# Substitutions in a nanobody modelled against a bacterial 5'-nucleotidase

The target was a 5'-nucleotidase from Microbacteriaceae, possibly one domain of the full protein. Its binding site was largely helical, with exposed nonpolar side chains bordered by loops and charged residues.

Target sequence: MTRILVDLDDTIADWSSRYDSALNRTQGAENIPRSHQHESFDLTTGRTPAEKKIIHAIMAEHSFYAELQPITGAIRALQEMVMDGHEVFLVTSPWVSNPTCASDKLRWVEDHLGTEWSRRTIITSDKTMIRGDVLFDDKGEITGIATPTWTQILVSQPHNRHTEGLVRLRGWFNWREAVMEALK

Starting nanobody (VHH): QVQLQQSGGGLVQAGGSLRLSCAASGRMDGRYSFGWFRQAPGKEREFVGGIQVRSGLLTYADSVRGRFTISRDDAKATVYLQMNSLKPEDTAVYYCATRDRDSESDTSESKFIWGQGTQVTVSS

Modelled complex:
């Protein structure tokens, strides 16, 4: 039995596709990198003030986080984790400048997974304080005030393609193998 | 080896309800999870929903969420599937399955143990 922690954005909820779609509909966003072009987790490095304003406006849209589509295979993987006897929690960090971000994330969980999963969702700005064995997360460097109890499995995304030293998940079909490797 | 005895099922009109039962031959707390699966003629078996014994966590397939409810009776080591608002596309053989804790195994692999199946037929 293993406690598995799972991130939302770009781990089970397709933040990047929603963001790219918003950029494609936005005048003045033509030179803002789309998600496949990202080199780092930070969205604003190298952007003009006008471009930063566009990026922040998209991220501040009401319902942005509630409207994300599930990543292929993610919901099935969560169900398989439960059936395999793992203790599963969702662990996510809201963008505090978006006043509805946290509530929209909980709405997303309820809409796609059900109320039972909403009660197993942890909202925190510091994932190092959350005890677990494994963390699925796309962020290449997770910091906080504690020494993590968990081993991270890096969920592959363009922005983290250069991150080394972590077991990678390249698709949810292989989540069992990733957990086995991470816990060696 | 634990055995699963299924009961319930049968023929019902669309919009109707049925409750399926799945009784385990051993204690409830000897199991990781119980699941319900179904297989329609000519189709692959699909997950319907499940319950994790220790945590009580419930999860359901999208096609049944809101209509089907899983519950349990620990004293009887029995898991139930309450099926409401049934549709003709719910017609299938329904299987319960359990994942045992195998404390004597040196492998990390566990297998599902399956019930015998019960037919549910929803007429239009």
């Amino acid at each position: 039995m293993t406690r598995i922690l799972v991130d939302l954005d770009d781990t089970i909820a397709d933040w990047s596709s929603r963001y790219d779609s918003a950029l494609n509909r936005t005048q003045g966003a033509e030179n803002i990198p789309r998600s496949h072009q990202h080199e780092s987790f930070d969205l604003t490095t190298g952007r003009t003030p006008a471009e930063k304003k566009i990026i922040h406006a998209i991220m501040a849209e009401h319902s942005f986080y509630a409207e994300l589509q599930p990543i292929t295979g993610a919901i099935r993987a969560l169900q398989e984790m439960v059936m395999d006897g793992h203790e599963v929690f969702l662990v996510t960090s809201p963008w505090v400048s978006n006043p509805t971000c946290a509530s929209d994330k909980l709405r997303w969980v309820e809409d796609h997974l059900g109320t039972e999963w909403s009660r197993r969702t942890i909202i925190t700005s510091d994932k190092t304080m959350i005890r677990g064995d494994v963390l699925f997360d796309d962020k290449g460097e997770i910091t906080g005030i504690a020494t993590p109890t968990w081993t991270q499995i890096l969920v592959s995304q363009p922005h983290n393609r250069h991150t080394e030293g972590l077991v990678r998940l390249r698709g949810w079909f292989n989540w069992r193998e990733a957990v086995m490797e991470a816990l060696k | 080896q634990v055995q699963l005895q299924q009961s319930g099922g049968g023929l019902v009109q669309a919009g109707g309800s049925l409750r399926l039962s799945c009784a385990a031959s051993g204690r409830m707390d000897g199991r990781y999870s119980f699941g319900w699966f179904r297989q329609a003629p000519g189709k692959e078996r699909e997950f319907v929903g499940g319950i994790q014994v220790r945590s009580g966590l419930l999860t359901y397939a999208d096609s049944v969420r809101g209509r089907f409810t899983i519950s349990r009776d620990d004293a009887k080591a029995t898991v139930y599937l309450q099926m409401n608002s049934l549709k003709p596309e719910d017609t299938a053989v329904y299987y319960c399955a359990t994942r045992d804790r195998d404390s004597e195994s040196d492998t990390s692999e566990s297998k599902f143990i399956w019930g015998q199946g019960t037919q549910v037929t929803v007429s239009s």

Residues are numbered sequentially along each chain, not by an antibody scheme. All structures and binding effects described here were computed, not measured. Each variant was built on the baseline, the best design up to that point, and compared with it.

## Thr59→Ser

Binder Thr59, in CDR2, lay against target Gln79 and Trp117 and hydrogen-bonded to the latter. Serine ranked worse. It kept the hydrogen bond but lost the packing, suggesting that threonine's methyl group provided useful nonpolar contact.

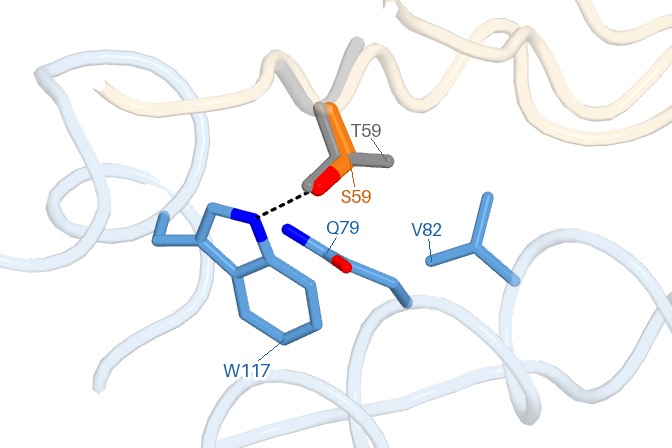
Thr59→Ser beside target Gln79, Val82 and Trp117, with the old side chain gray, the new one orange and target residues blue. Dashes in these pictures mark polar contacts in a single prediction; a bond that most other predictions lack is treated as absent in the text.

## Ser33→Asn/Ser108→Thr

In the binder, CDR1 Ser33 touched target Met83 and hydrogen-bonded to its backbone, while CDR3 Ser108 grazed target Met180. The pair produced a large predicted loss, and the complex could not be modelled reliably. Asparagine may have been too bulky so near the target backbone, but neither substitution was tested alone.

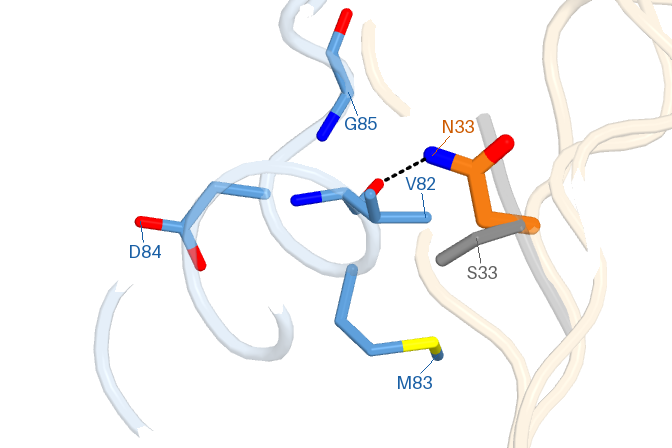
Ser33→Asn near target Val82, Met83, Asp84 and Gly85.

## Thr59→Leu/Phe112→Tyr

Binder Thr59 contacted target Gln79 and Trp117, and binder Phe112, in CDR3, rested on target Met83. This variant ranked better and became the baseline.

Leu59 gave up the hydrogen bond to Trp117 but extended its packing to target Val82 and Met83, while Tyr112 stayed on Met83. Binder Tyr60 lost its backbone hydrogen bond to target Gln79. Broader nonpolar contact plausibly outweighed the lost bonds, although this comparison could not divide the credit between the substitutions.

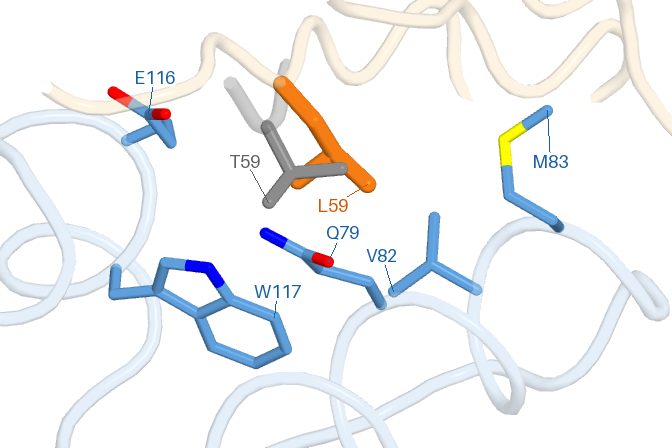
Thr59→Leu among target Gln79, Val82, Met83, Glu116 and Trp117.

## Gln52→Ser

Binder Gln52, in CDR2, hydrogen-bonded to the backbone of target Val82 and His86 and lay against Val82 and Gly85. Serine gave a predicted gain and was carried forward.

Ser52 only brushed those residues, but its neighbors made new contacts. Binder Leu57 reached target Val88, the binder Leu58 backbone hydrogen-bonded to target Trp117, and binder Leu59 exchanged target Met83 for Leu78. A smaller side chain probably let the loop settle more closely.

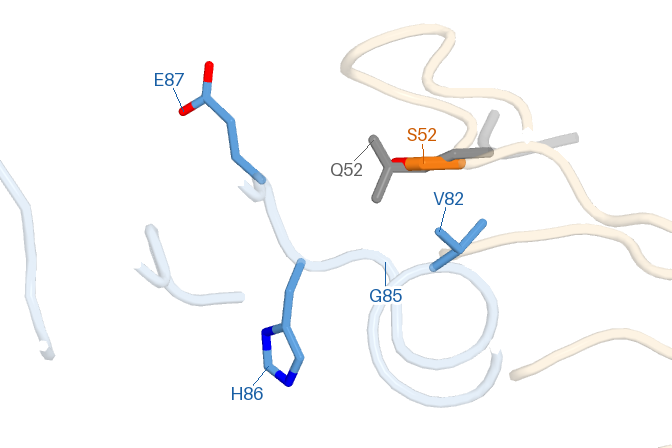
Gln52→Ser near target Val82, Gly85, His86 and Glu87.

## Leu57→Val

Binder Leu57, also in CDR2, sat against target Val82, Val88, Trp117 and Arg120. Shortening it to valine was predicted to be harmful. Val57 retained only Trp117 and Arg120, apparently lacking the reach to cover the target's valines.

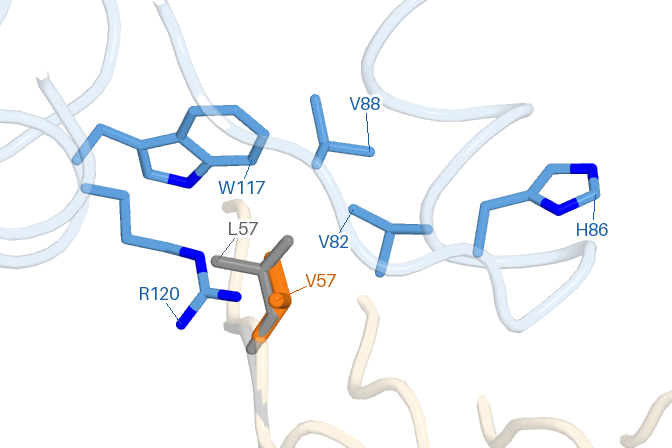
Leu57→Val with target Val82, His86, Val88, Trp117 and Arg120.

## Leu59→Phe

Binder Leu59 was now nestled among target Leu78, Gln79, Val82, Leu113 and Trp117. Phenylalanine ranked far worse, even though it kept these partners and added target Ile75. The contacts did not explain the loss, but a rigid, flat ring may have fitted less comfortably than leucine.

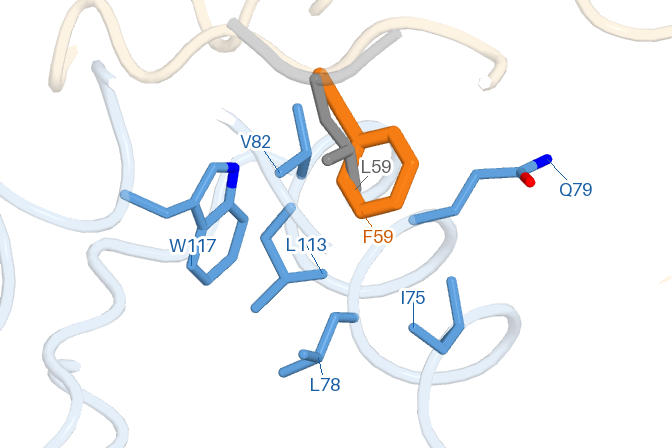
Leu59→Phe among target Ile75, Leu78, Gln79, Val82, Leu113 and Trp117.

## Tyr32→Asn/Phe34→Tyr

In CDR1, binder Tyr32 lightly touched target Asp84 and Gly85, and binder Phe34 grazed target Met83. Replacing both led to a predicted loss. Asn32 made no consistent contact, and Tyr34 remained marginal. Binder Ser33 switched its hydrogen bond from the target backbone at Met83 to that at Val82, suggesting a loop shift that either substitution could have caused.

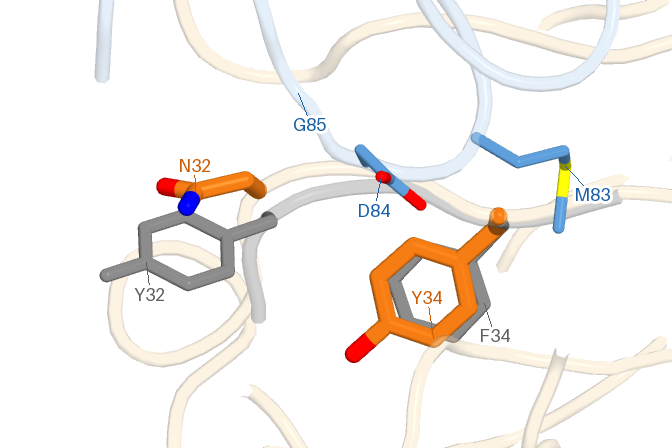
Tyr32→Asn/Phe34→Tyr near target Met83, Asp84 and Gly85.

## Leu59→Trp

Tryptophan replaced binder Leu59 at its contact with target Leu78, Gln79, Val82, Leu113 and Trp117. The predicted loss was large, and no dependable binding arrangement emerged. The indole ring was probably too big for this space.

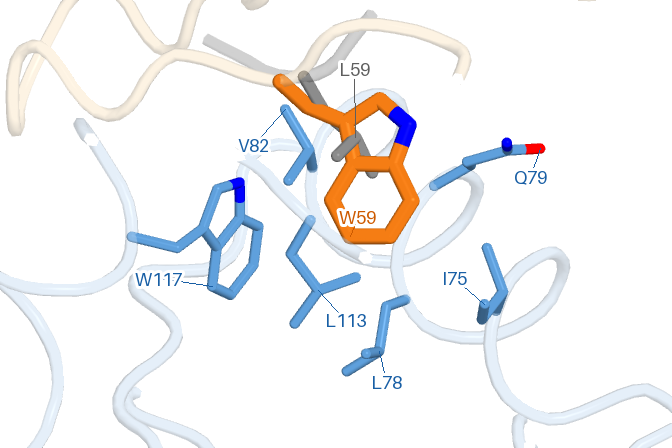
Leu59→Trp with target Ile75, Leu78, Gln79, Val82, Leu113 and Trp117.

## Tyr32→Leu

Binder Tyr32, with its glancing contacts to target Asp84 and Gly85, was changed on its own. Leucine was predicted to be helpful and joined the baseline. It made firmer contact with Asp84, perhaps because a compact aliphatic side chain could lie against that residue's carbon atoms more readily than a ring.

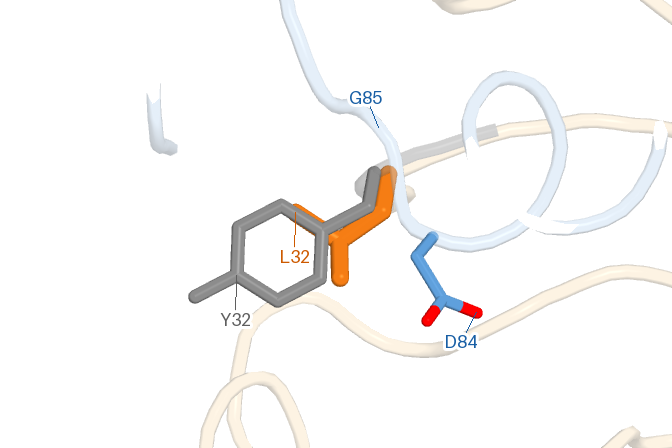
Tyr32→Leu beside target Asp84 and Gly85.

## Gly30→Ser/Ser55→Tyr

Binder Gly30, in CDR1, had no lasting target contact, and binder Ser55, in CDR2, skimmed target His86 and Arg120. Together the substitutions ranked far worse.

Ser30 stayed clear of the target, while Tyr55 lay against target His86 and Glu87 and hydrogen-bonded through its backbone to Arg120. However, binder Leu32 left target Asp84, and the hydrogen bonding of binder Ser33 moved from the Met83 backbone to that of Val82 and Gly85. Either the added bulk or the loss of glycine's flexibility may have displaced CDR1.

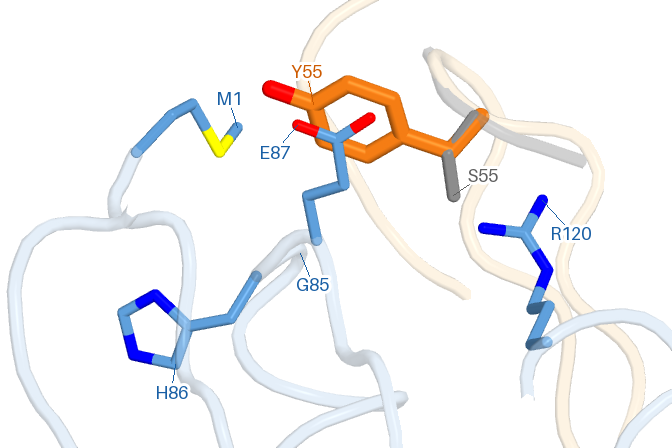
Ser55→Tyr near target Met1, Gly85, His86, Glu87 and Arg120.

## Leu58→Tyr/Arg99→Tyr

Binder Leu58, in CDR2, hydrogen-bonded through its backbone to target Trp117. Binder Arg99, in CDR3, formed a salt bridge with target Asp84, though it also lay near the like-charged target Arg176. The double substitution was predicted to be very harmful and left the binder's placement uncertain. Removing the salt bridge was a plausible cause, but an effect of Tyr58 could not be excluded.

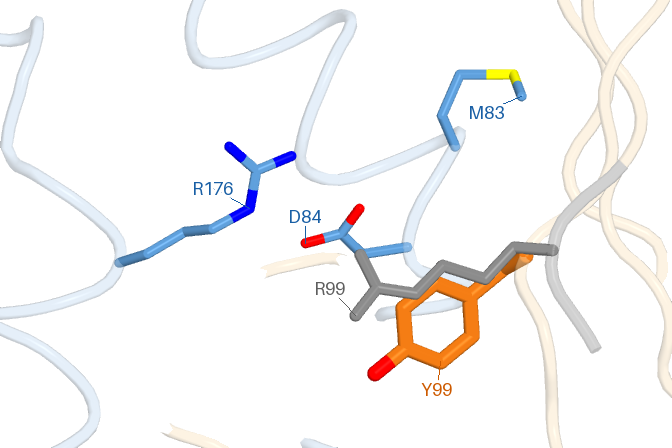
Arg99→Tyr near target Met83, Asp84 and Arg176.

## Leu59→Tyr/Tyr112→Trp

Binder Leu59 occupied the patch around target Leu78, Val82 and Leu113, and binder Tyr112 leaned on target Met83. Enlarging both brought a large predicted loss. Trp112 still met Met83, whereas Tyr59 touched target Ile75, Gln79 and Trp117 but lost Leu78, Val82 and Leu113. The altered contacts pointed to position 59 without establishing it as the cause.

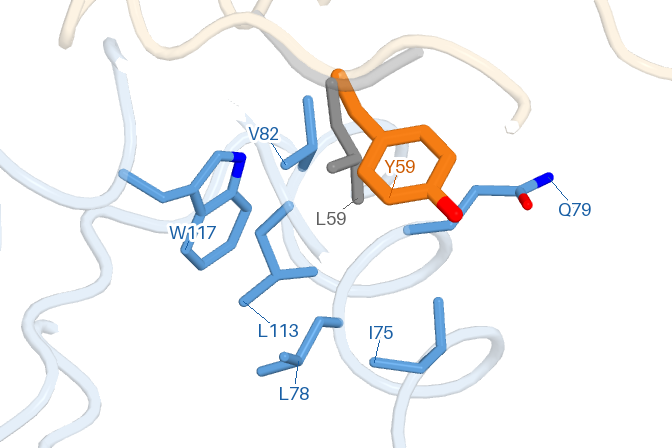
Leu59→Tyr with target Ile75, Leu78, Gln79, Val82, Leu113 and Trp117.

## Tyr112→Phe

This substitution returned binder Tyr112, the partner of target Met83, to its starting identity. The variant ranked worse. Phe112 kept the Met83 contact, but binder Leu32 lost its contact with target Asp84. The hydroxyl thus appeared useful in this baseline, although no hydrogen bond to the target accounted for its effect.

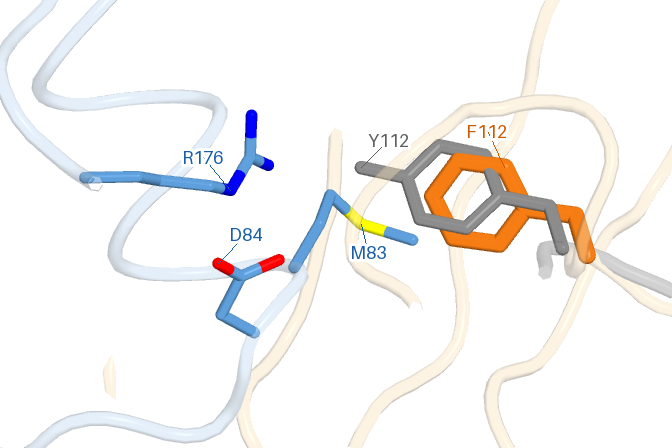
Tyr112→Phe near target Met83, Asp84 and Arg176.

## Glu109→Gln

Binder Glu109, in CDR3, made no persistent contact with the target. Glutamine was predicted to be harmless, ranking about the same, and was not adopted. It too stayed away from the target, so the charge here probably mattered little.

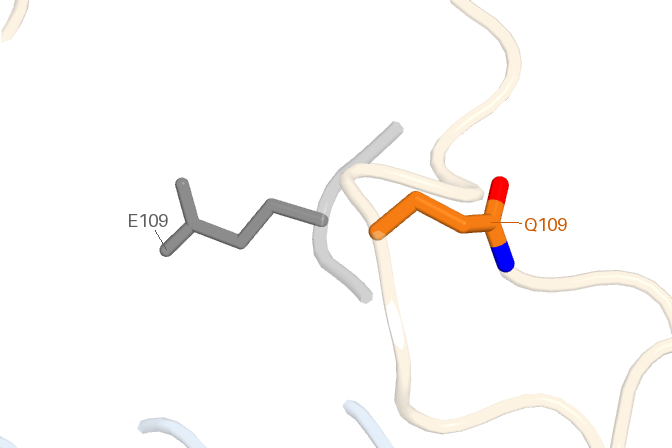
Glu109→Gln, with the old binder laid onto the new pose and no target residue close enough to draw.

## Leu59→Tyr

Binder Leu59, in contact with target Leu78, Gln79, Val82, Leu113 and Trp117, was changed to tyrosine with Tyr112 left intact. The variant ranked far worse. Tyr59 again gained target Ile75 while losing Leu78, Val82 and Leu113, consistent with a poor fit for aromatic rings. This substitution was enough to explain the large predicted loss of the earlier pair, leaving the effect of Trp112 unresolved.

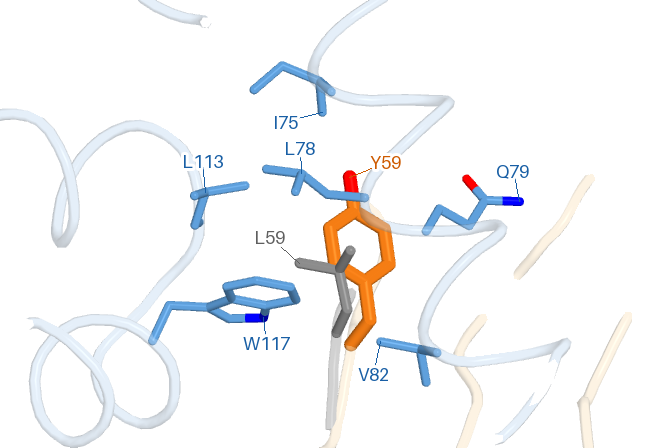
Leu59→Tyr alone, among target Ile75, Leu78, Gln79, Val82, Leu113 and Trp117.

## Arg54→Tyr

Binder Arg54, in CDR2, lay against target Met1. Tyrosine caused a large predicted loss. It preserved that contact, but binder Leu32 separated from target Asp84, and binder Ser33 lost its hydrogen bond to the target Met83 backbone. The stiffer side chain may have disturbed the seating of nearby CDR1.

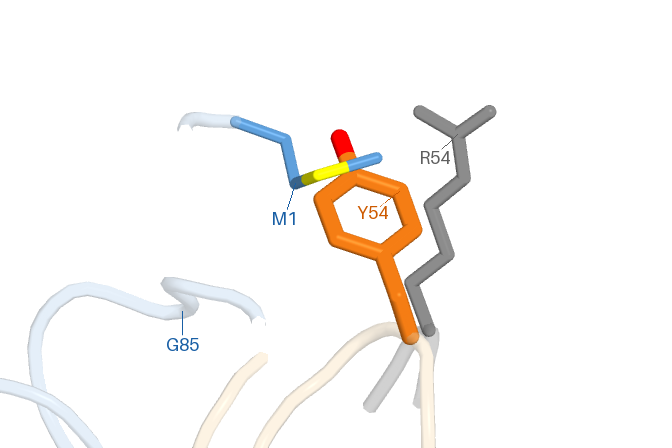
Arg54→Tyr beside target Met1 and Gly85.

## Leu57→Thr

Binder Leu57 spanned target Val82, Val88, Trp117 and Arg120. With threonine in its place, the design ranked worse. Thr57 added a hydrogen bond to Arg120, and binder Ser52 gained one to the target Gly85 backbone. As with valine, though, contact with Val82 and Val88 disappeared, and the new polar interactions apparently did not compensate.

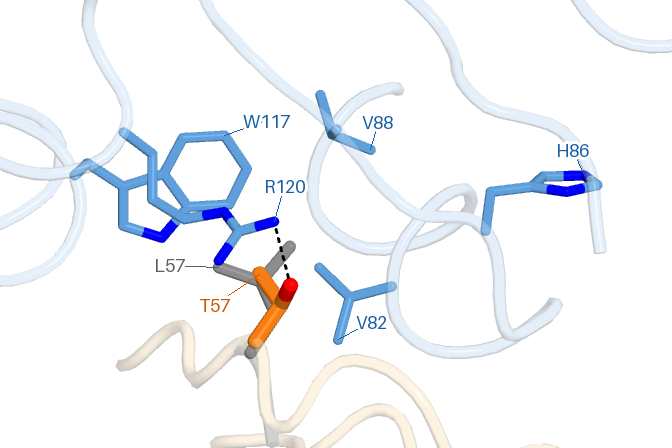
Leu57→Thr with target Val82, His86, Val88, Trp117 and Arg120.

## Ser52→Tyr

Binder Ser52 made only faint contact with target Val82, Gly85 and His86. Tyrosine was predicted to be very harmful, and the modelled complex was unreliable. Together with the predicted gain on replacing glutamine with serine, this suggested that the position had little spare room.

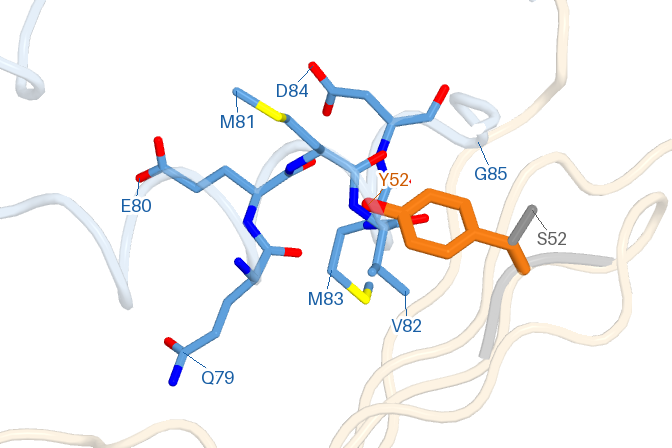
Ser52→Tyr, with the variant laid onto the earlier design's pose, beside target Gln79 through Gly85.

## Final design

The best design carried Tyr32→Leu/Gln52→Ser/Thr59→Leu/Phe112→Tyr. It ranked far better than the starting nanobody, and its interface was predicted with confidence.

Final sequence: QVQLQQSGGGLVQAGGSLRLSCAASGRMDGRLSFGWFRQAPGKEREFVGGISVRSGLLLYADSVRGRFTISRDDAKATVYLQMNSLKPEDTAVYYCATRDRDSESDTSESKYIWGQGTQVTVSS

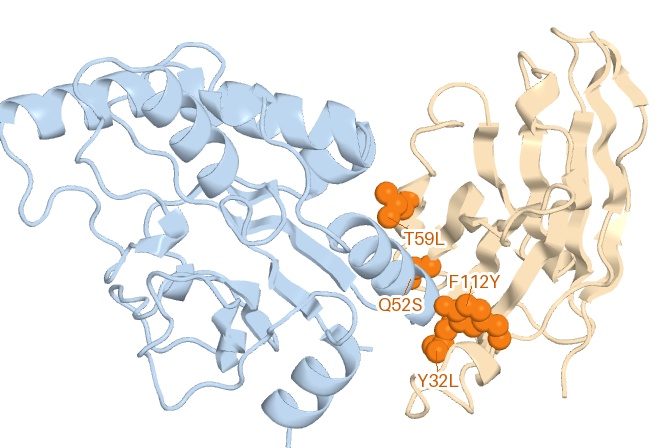
The final complex, with the target pale blue, the binder pale orange and side chains that differ from the start as orange spheres.

## What the predictions favored at this site

The predictions favored leucine at binder positions 57 and 59, covering the nonpolar target surface formed by Leu78, Val82, Val88, Leu113 and Trp117. Shorter side chains lost contact at both positions, and every aromatic residue tried at 59 ranked far worse. Binder position 52 favored a small serine, even at the cost of glutamine's hydrogen bonds.

Around target Met83 and Asp84, leucine was preferred to tyrosine at binder position 32, and tyrosine to phenylalanine at 112. The binder's Ser33 hydrogen bond to the Met83 backbone and its Arg99 salt bridge to Asp84 appeared worth preserving, although neither position was changed alone. Binder Arg54 was strongly preferred to tyrosine beside target Met1. Untested binder positions also contributed modelled contacts, including framework Phe47 against target Gln79 and Met83, and framework Arg65 at target His112 and Leu113.

Overall, the predictions favored close aliphatic packing and an undisturbed CDR1. They argued against adding aromatic bulk to CDR2 and against trading leucine's reach for an extra hydrogen bond.